The surface in question, on a small phage protein, combines a helical stretch near the C-terminus with neighbouring strands and loops. It offers a nanobody a mix of aromatic, aliphatic and charged side chains.

The target sequence: MTRLPHSLEPKIIHKPRPTQDNPDARDACYIAAWREYDERGKCHFRSVVCSINKHGKLAAYTRTKKALLAAHKDCLDILVYMGRLNSIDLK

The starting nanobody: EVQLVESGGGLVQAGGSLRLSCAASGSISSTKATGWYRQAPGKQRVVVASIDSDGSTKYSNSVKGRFTISRDNAKNTVYLQMNSLKPEDTAVYYCWLLDSEYFLYWGQGTQVTVSS

Co-folded model of the target and the binder:
């Protein structure tokens, strides 16, 4: 069994990253977070975080989006069929 | 937890018919949708048909007009009537069930082989 995600869209979070020139600086990151269930039904939380400042917005989004899609591989075709995911996003 | 058991597969000549059954058992929350997918050797699986909680049905273009999905809620059973079968319909057919808590279940599958 698997649980369908409520969303396959990475979220933006802001983490403090003070520097000498800017002590209030923050690091914008994409985060992908999801739940996995083992054969006994036990829930495991998983996440991938990718810095926008370090990698750029598109690369950080793509890396975290791919992690979400890979984690839900066993239900992606059903998500496309149900209209919750664009089939182009799977390529 | 939910268990799905497919049955009704077998060998049939092209042009023939089969009726697949999928019996659901266990602790079933409300069903949001249920349906079938199939996987031929060496190919990606493809969703074939679905029926949602209000009875609305959807079909892939490759089976429209030939396959009919139906549900018997009293028996917790979903059927796939497959008519005008073609060799390209040869695959393992799996039923799937999506419950109201968004858990997705599928069975172990039933083999359908269509000879020319």
């Amino acid at each position: 069994m698997t649980r369908l995600p409520h969303s396959l869209e990475p979220k933006i979070i802001h983490k403090p990253r003070p520097t000498q020139d800017n002590p209030d600086a923050r690091d914008a990151c994409y985060i992908a977070a999801w739940r996995e269930y083992d054969e006994r039904g036990k829930c495991h939380f998983r996440s991938v975080v990718c810095s926008i400042n370090k990698h750029g917005k598109l690369a950080a989004y793509t890396r975290t989006k791919k992690a979400l899609l890979a984690a839900h591989k066993d239900c992606l075709d059903i998500l496309v069929y149900m209209g919750r995911l664009n089939s182009i996003d799977l390529k | 937890e939910v268990q799905l058991v497919e049955s009704g597969g077998g060998l049939v000549q092209a042009g023939g018919s089969l009726r697949l059954s999928c019996a659901a058992s266990g602790s079933i929350s409300s069903t949001k949708a249920t349906g079938w997918y199939r996987q031929a050797p060496g190919k990606q699986r493809v969703v074939v048909a679905s029926i949602d909680s209000d009875g609305s049905t959807k079909y892939s273009n490759s089976v429209k007009g030939r396959f009919t999905i139906s549900r018997d809620n009293a028996k917790n059973t979903v059927y796939l009537q497959m008519n005008s079968l073609k060799p390209e319909d040869t695959a393992v057919y799996y039923c799937w069930l999506l419950d109201s808590e968004y858990f997705l279940y599928w069975g172990q599958g039933t083999q359908v082989t269509v000879s020319s």

Every structure here is predicted, and every binding outcome is inferred from those models without measurement. Residues are numbered sequentially along each chain, not by an antibody scheme. Each round makes substitutions in the parent, the best nanobody so far. The starting design has no reliable placement on the target.

Problem: What do L98Y, E101I and Y105V do in CDR3?

Solution: They are predicted to be neutral, so the parent stays. Neither design settles convincingly on the target, leaving no contacts to compare.

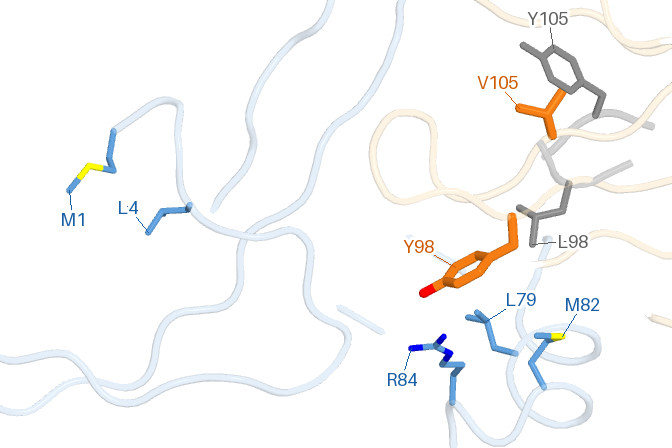
L98Y and Y105V with target L4, L79 and M82, showing old side chains in gray, new ones in orange and target residues in blue. Throughout, dashed lines are the polar contacts of just the one model drawn; only those that persist from model to model count as bonds in the text.

Problem: What about S50G in CDR2 with L98W and F103W in CDR3?

Solution: The variant ranks about the same and is set aside. Even with the larger aromatic rings, its placement remains uncertain.

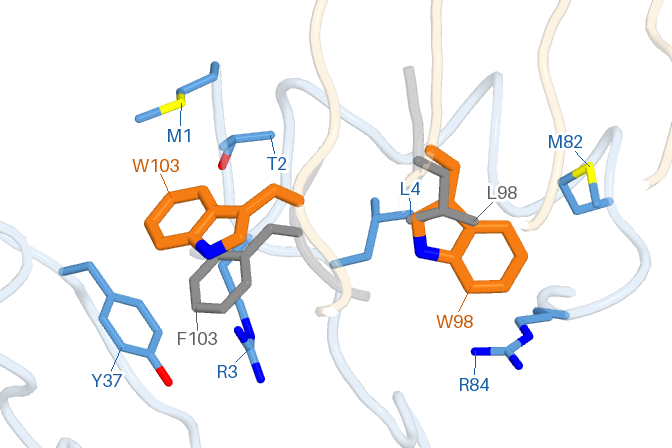
F103W and L98W with target R3, L4, Y37 and M82.

Problem: How do K58R, E101I and Y102W fare?

Solution: The modelled interface improves, and this becomes the parent. A defined pose emerges in which R58, in CDR2, lies against target Y81, with hydrogen bonds involving each residue's backbone. W102 rests on target L4 and R84 and pairs its backbone with that of L4, while I101 only grazes target R3. The broad, flat groups of arginine and tryptophan may help seat the binder, though no single substitution can take the credit.

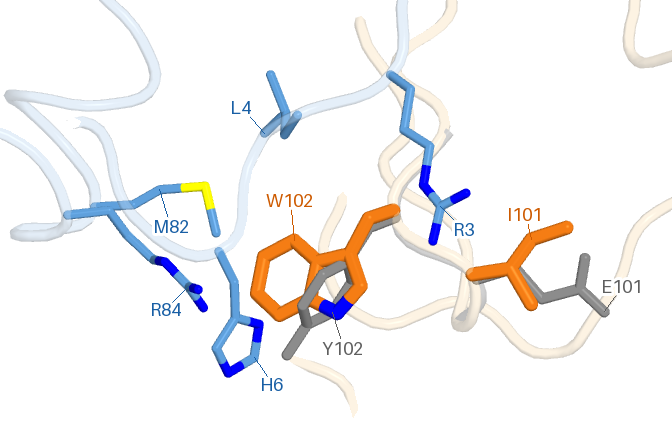
Y102W and E101I with target R3, L4 and R84.

Problem: What follows from S50N, F103I and L104E?

Solution: Predicted affinity decreases, and the pose becomes unreliable. In the parent, S50 touches target Y81, F103 meets target M1, R3 and Y37, and L104 sits among target T2, L4, C75 and I78. A charged glutamate plausibly suits that mostly nonpolar patch poorly.

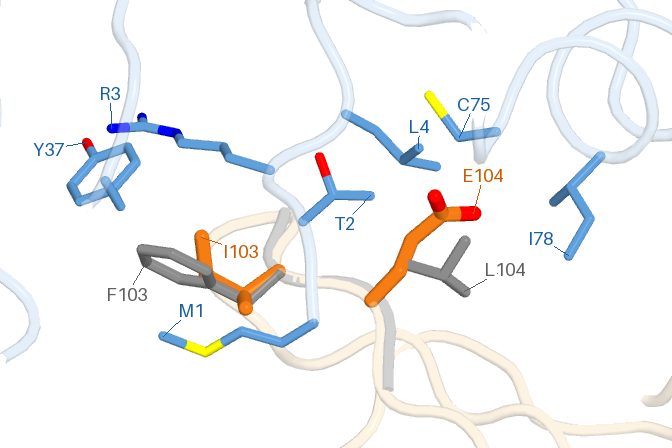
L104E and F103I overlaid on the parent's pose, with target Y37, C75 and I78.

Problem: How does the parent respond to R58T, L98H and L104F?

Solution: The modelled interaction gets much weaker, with no dependable pose. Threonine lacks arginine's reach along target Y81, histidine brings polarity where L98 meets target L4 and M82, and phenylalanine may crowd the site of L104. Any of these could contribute.

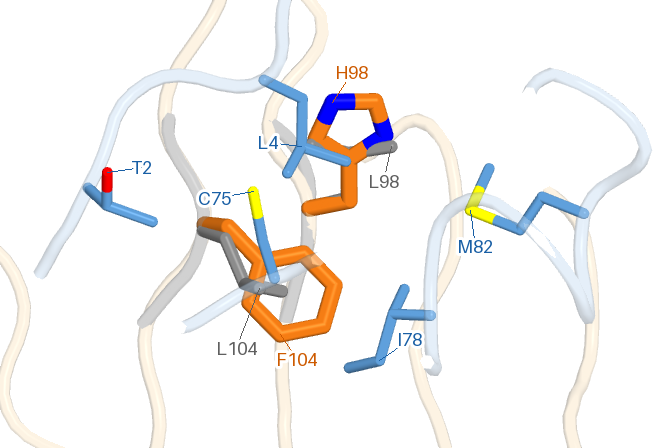
L104F and L98H overlaid on the parent's pose, with target L4, I78 and M82.

Problem: What happens with S100D and F103H?

Solution: The pair ranks lower, and the placement is no longer clear. S100 has no lasting target contact, so disturbed packing between F103 and target M1, R3 and Y37 is one possible cause in this pose.

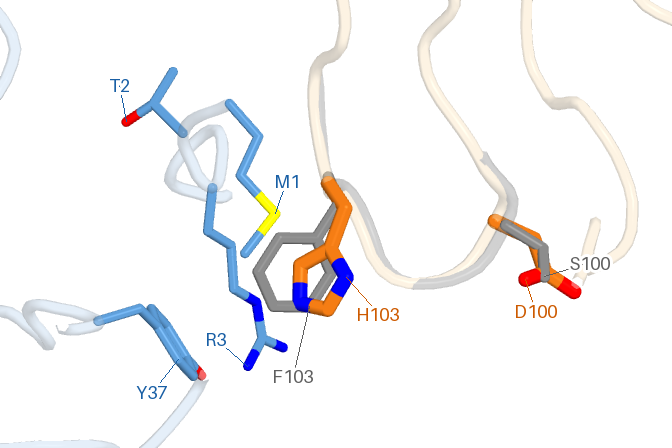
F103H and S100D overlaid on the parent's pose, with target M1, R3 and Y37.

Problem: What if R58K and W102Y restore those starting residues?

Solution: The modelled interface deteriorates and loses its defined pose. Only E101I remains, so it cannot account for the earlier gain alone. R58 on target Y81, W102 on target L4 and R84, or both appear to matter.

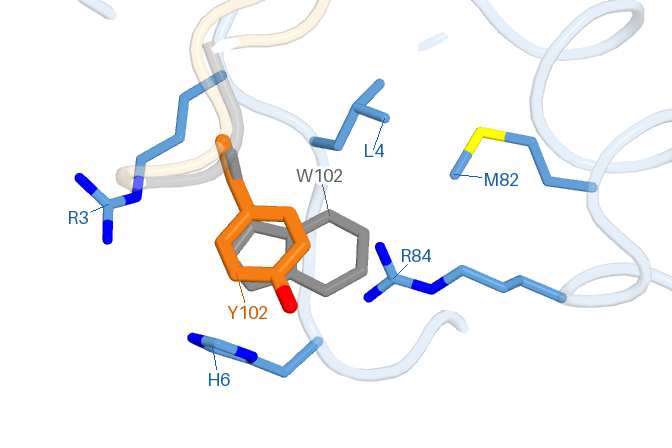
W102Y with target L4, H6 and R84.

Problem: Where do S50R, F103Y and L104I lead?

Solution: They are predicted to be deleterious. Arginine adds bulk beside target Y81, tyrosine adds a hydroxyl near target Y37, and isoleucine changes the shape facing target C75 and I78. Without a trustworthy pose, the cause stays open.

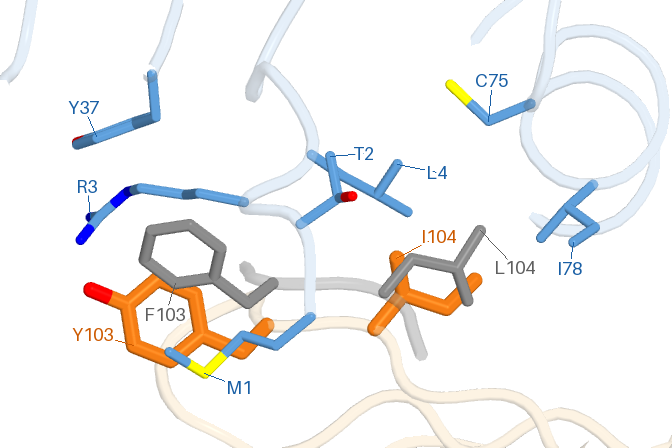
L104I and F103Y with target Y37, C75 and I78.

Problem: What comes of T31I and A33P in CDR1, together with S100D?

Solution: Predicted affinity increases greatly, and all three carry forward. P33 now presses on target M82, while positions 31 and 100 still make no lasting contact. The pose shifts: binder D52 forms a salt bridge with target R84, R58 reaches target M82, and the V48 backbone hydrogen-bonds to target Y81.

In exchange, L98 leaves target M82, F103 leaves target M1, and W102 gives up its backbone bond to target L4. W102 now nestles among target H6, S7, L8, H72 and L79. Proline's rigid ring may shape CDR1 while adding nonpolar contact, but its effect is not isolated.

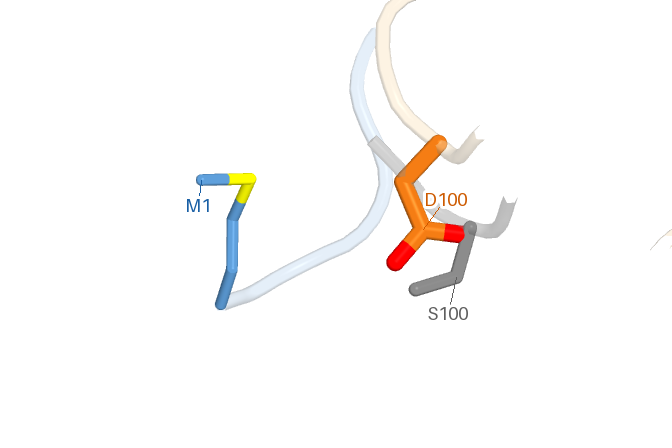
S100D with target M1, the previous binder overlaid on the new pose.

Problem: How does this parent handle L98A, I101V and L104N?

Solution: The variant ranks far lower and cannot be placed reliably. In the parent, L98 touches target C75, I101 lies along target R35, E36 and Y37, and L104 covers target C75 and I78. Smaller or more polar side chains probably leave these surfaces poorly covered.

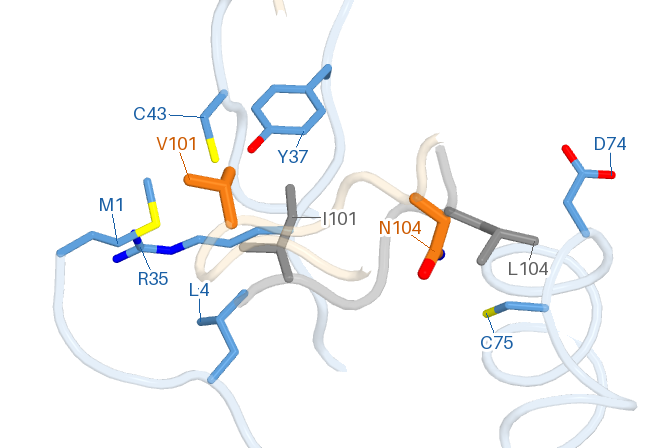
I101V and L104N overlaid on the parent's pose, with target R35, Y37 and C75.

Problem: What is the effect of D52E, R58K and W102Q?

Solution: Predicted affinity decreases sharply. E52 keeps the salt bridge to target R84 and K58 keeps the hydrogen bonds to target Y81, but both lose touch with target M82. Of tryptophan's partners, Q102 retains only target L79. Preserving charge does not necessarily preserve packing.

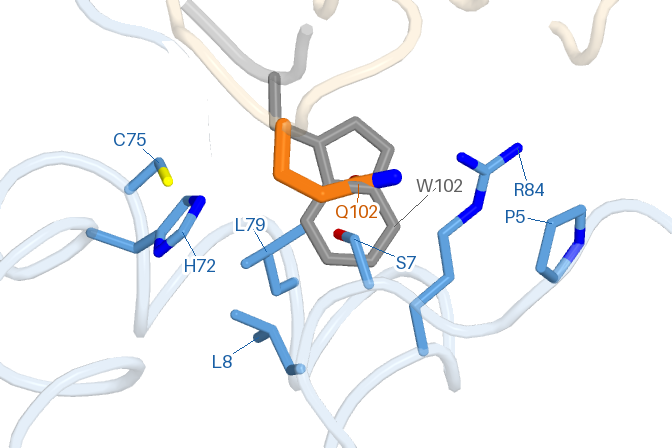
W102Q with target S7, L8, H72 and L79.

Problem: How do R58G, F103L and Y105F compare with the parent?

Solution: The modelled interface deteriorates markedly. G58 still bonds to target Y81 through its own backbone, but has no side chain to cover target Y81 and M82. L103 stays on target Y37 and F105 engages that ring more fully, apparently without compensating.

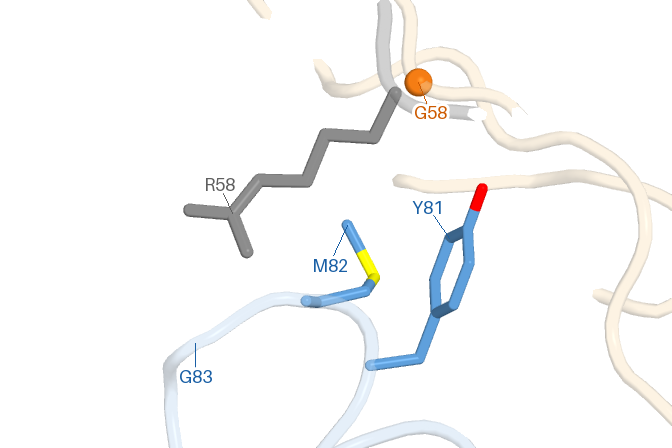
R58G with target Y81, M82 and G83.

Problem: What about R58K combined with D99L and F103Y?

Solution: The set is predicted to be strongly deleterious. Lysine again misses target M82, and L99 trades a hydrogen bond to target Y37 for nonpolar contact. Y103 gains a hydrogen bond to the target Y37 backbone and D100 a salt bridge to target R35, so new polar contacts alone are no guarantee of a gain.

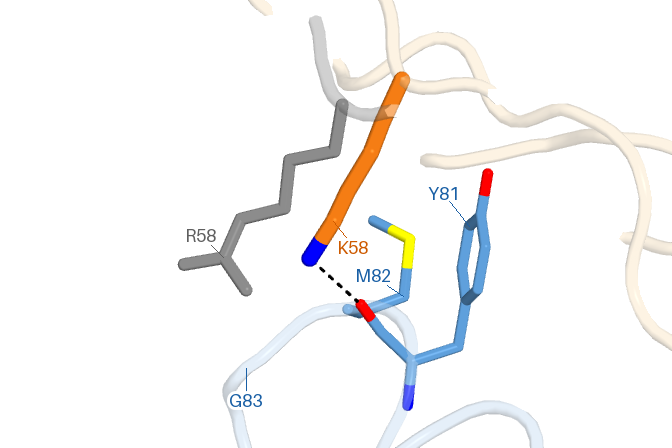
R58K with target Y81, M82 and G83.

Problem: What do S50I, I101T and F103H bring?

Solution: The modelled interaction gets far weaker. I50 adds contact with target M82, but the backbones of binder V48 and R58 lose their bonds to target Y81, perhaps displaced by the extra bulk. T101 hydrogen-bonds to target Y37 in place of packing against target E36 and Y37. H103 keeps phenylalanine's contact with that tyrosine.

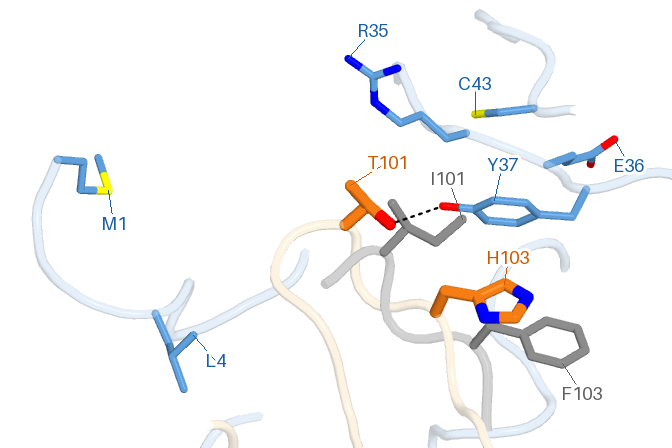
I101T and F103H with target R35, E36 and Y37.

Problem: How do S50F, Y59M and W102H play out?

Solution: This variant ranks lower. F50 reaches target M82 as R58 loses it, and M59 lacks the backbone bond that Y59 makes to target Y81. H102 touches only target H72, suggesting that a smaller ring cannot span tryptophan's site.

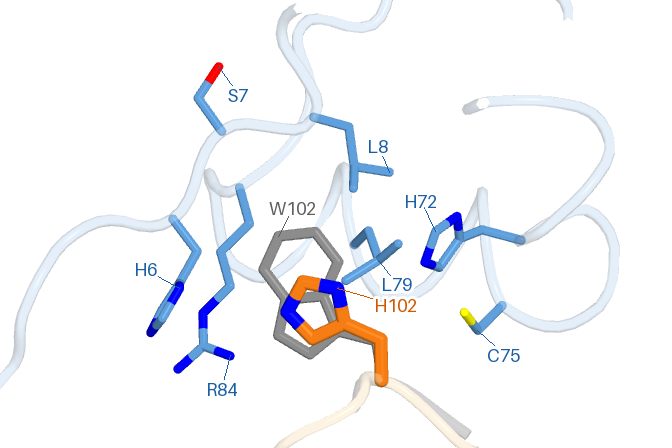
W102H with target H6, L8, H72 and L79.

Problem: What happens with the nonpolar swaps I101L and L104F?

Solution: Predicted affinity decreases steeply, and no convincing pose remains. Since both positions stay hydrophobic, shape probably matters where I101 meets the target strand, where L104 meets target C75 and I78, or both.

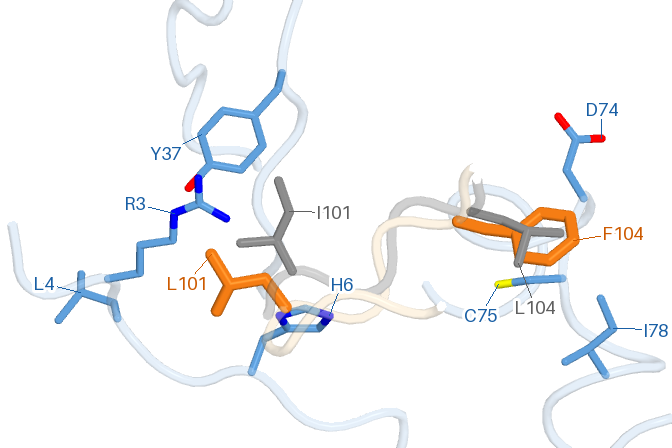
I101L and L104F with target Y37, C75 and I78.

Problem: What results from K32F in CDR1 with F103H?

Solution: The modelled interaction gets stronger, and both substitutions are kept. Position 32 has no lasting target contact before or after, and H103 rests on target Y37 as F103 does, so the contacts do not explain the gain. F103H also appears in lower-ranked variants, a reminder that each outcome belongs to the whole combination.

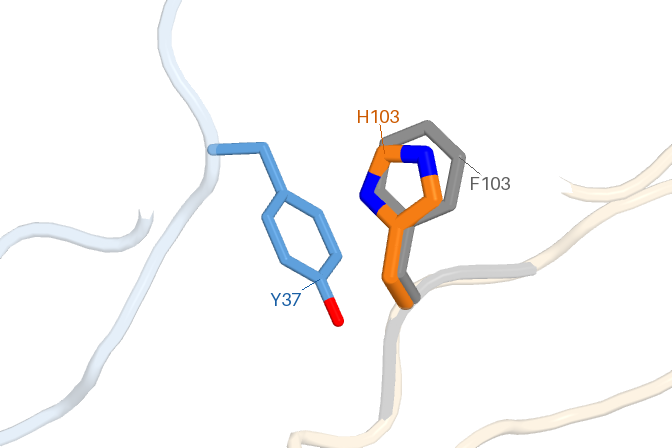
F103H with target Y37.

This is the best design overall, carrying T31I, K32F, A33P, K58R, S100D, E101I, Y102W and F103H. It ranks far higher than the start, and its predicted interface is moderately confident.

The final sequence: EVQLVESGGGLVQAGGSLRLSCAASGSISSIFPTGWYRQAPGKQRVVVASIDSDGSTRYSNSVKGRFTISRDNAKNTVYLQMNSLKPEDTAVYYCWLLDDIWHLYWGQGTQVTVSS

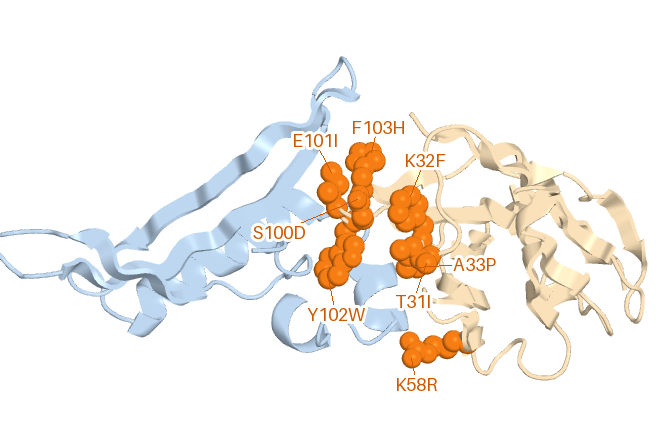
The final complex, with the target in pale blue, the binder in pale orange and side chains that differ from the start as orange spheres.

The predictions favor a binder that closely covers target Y81 and M82. Arginine at 58 supplies packing and hydrogen bonds, with proline at 33 and a small serine at 50 alongside, while aspartate at 52 both touches target M82 and pairs with target R84. In the framework, V47 meets target I78 and Y81, and R45 forms a salt bridge with target D77, though neither position is varied.

In CDR3, the models favor tryptophan at 102 to span target H6, L8, H72, L79 and R84, and leucines at 98 and 104, with W96, over the patch around target C75 and I78. Target Y37 is served by isoleucine at 101, a hydrogen-bonding aspartate at 99, and histidine or phenylalanine at 103. Because the substitutions come in groups, the warnings are tentative: avoid shortening 58 or 102, enlarging 50, or changing the shape or polarity of L98, I101 and L104.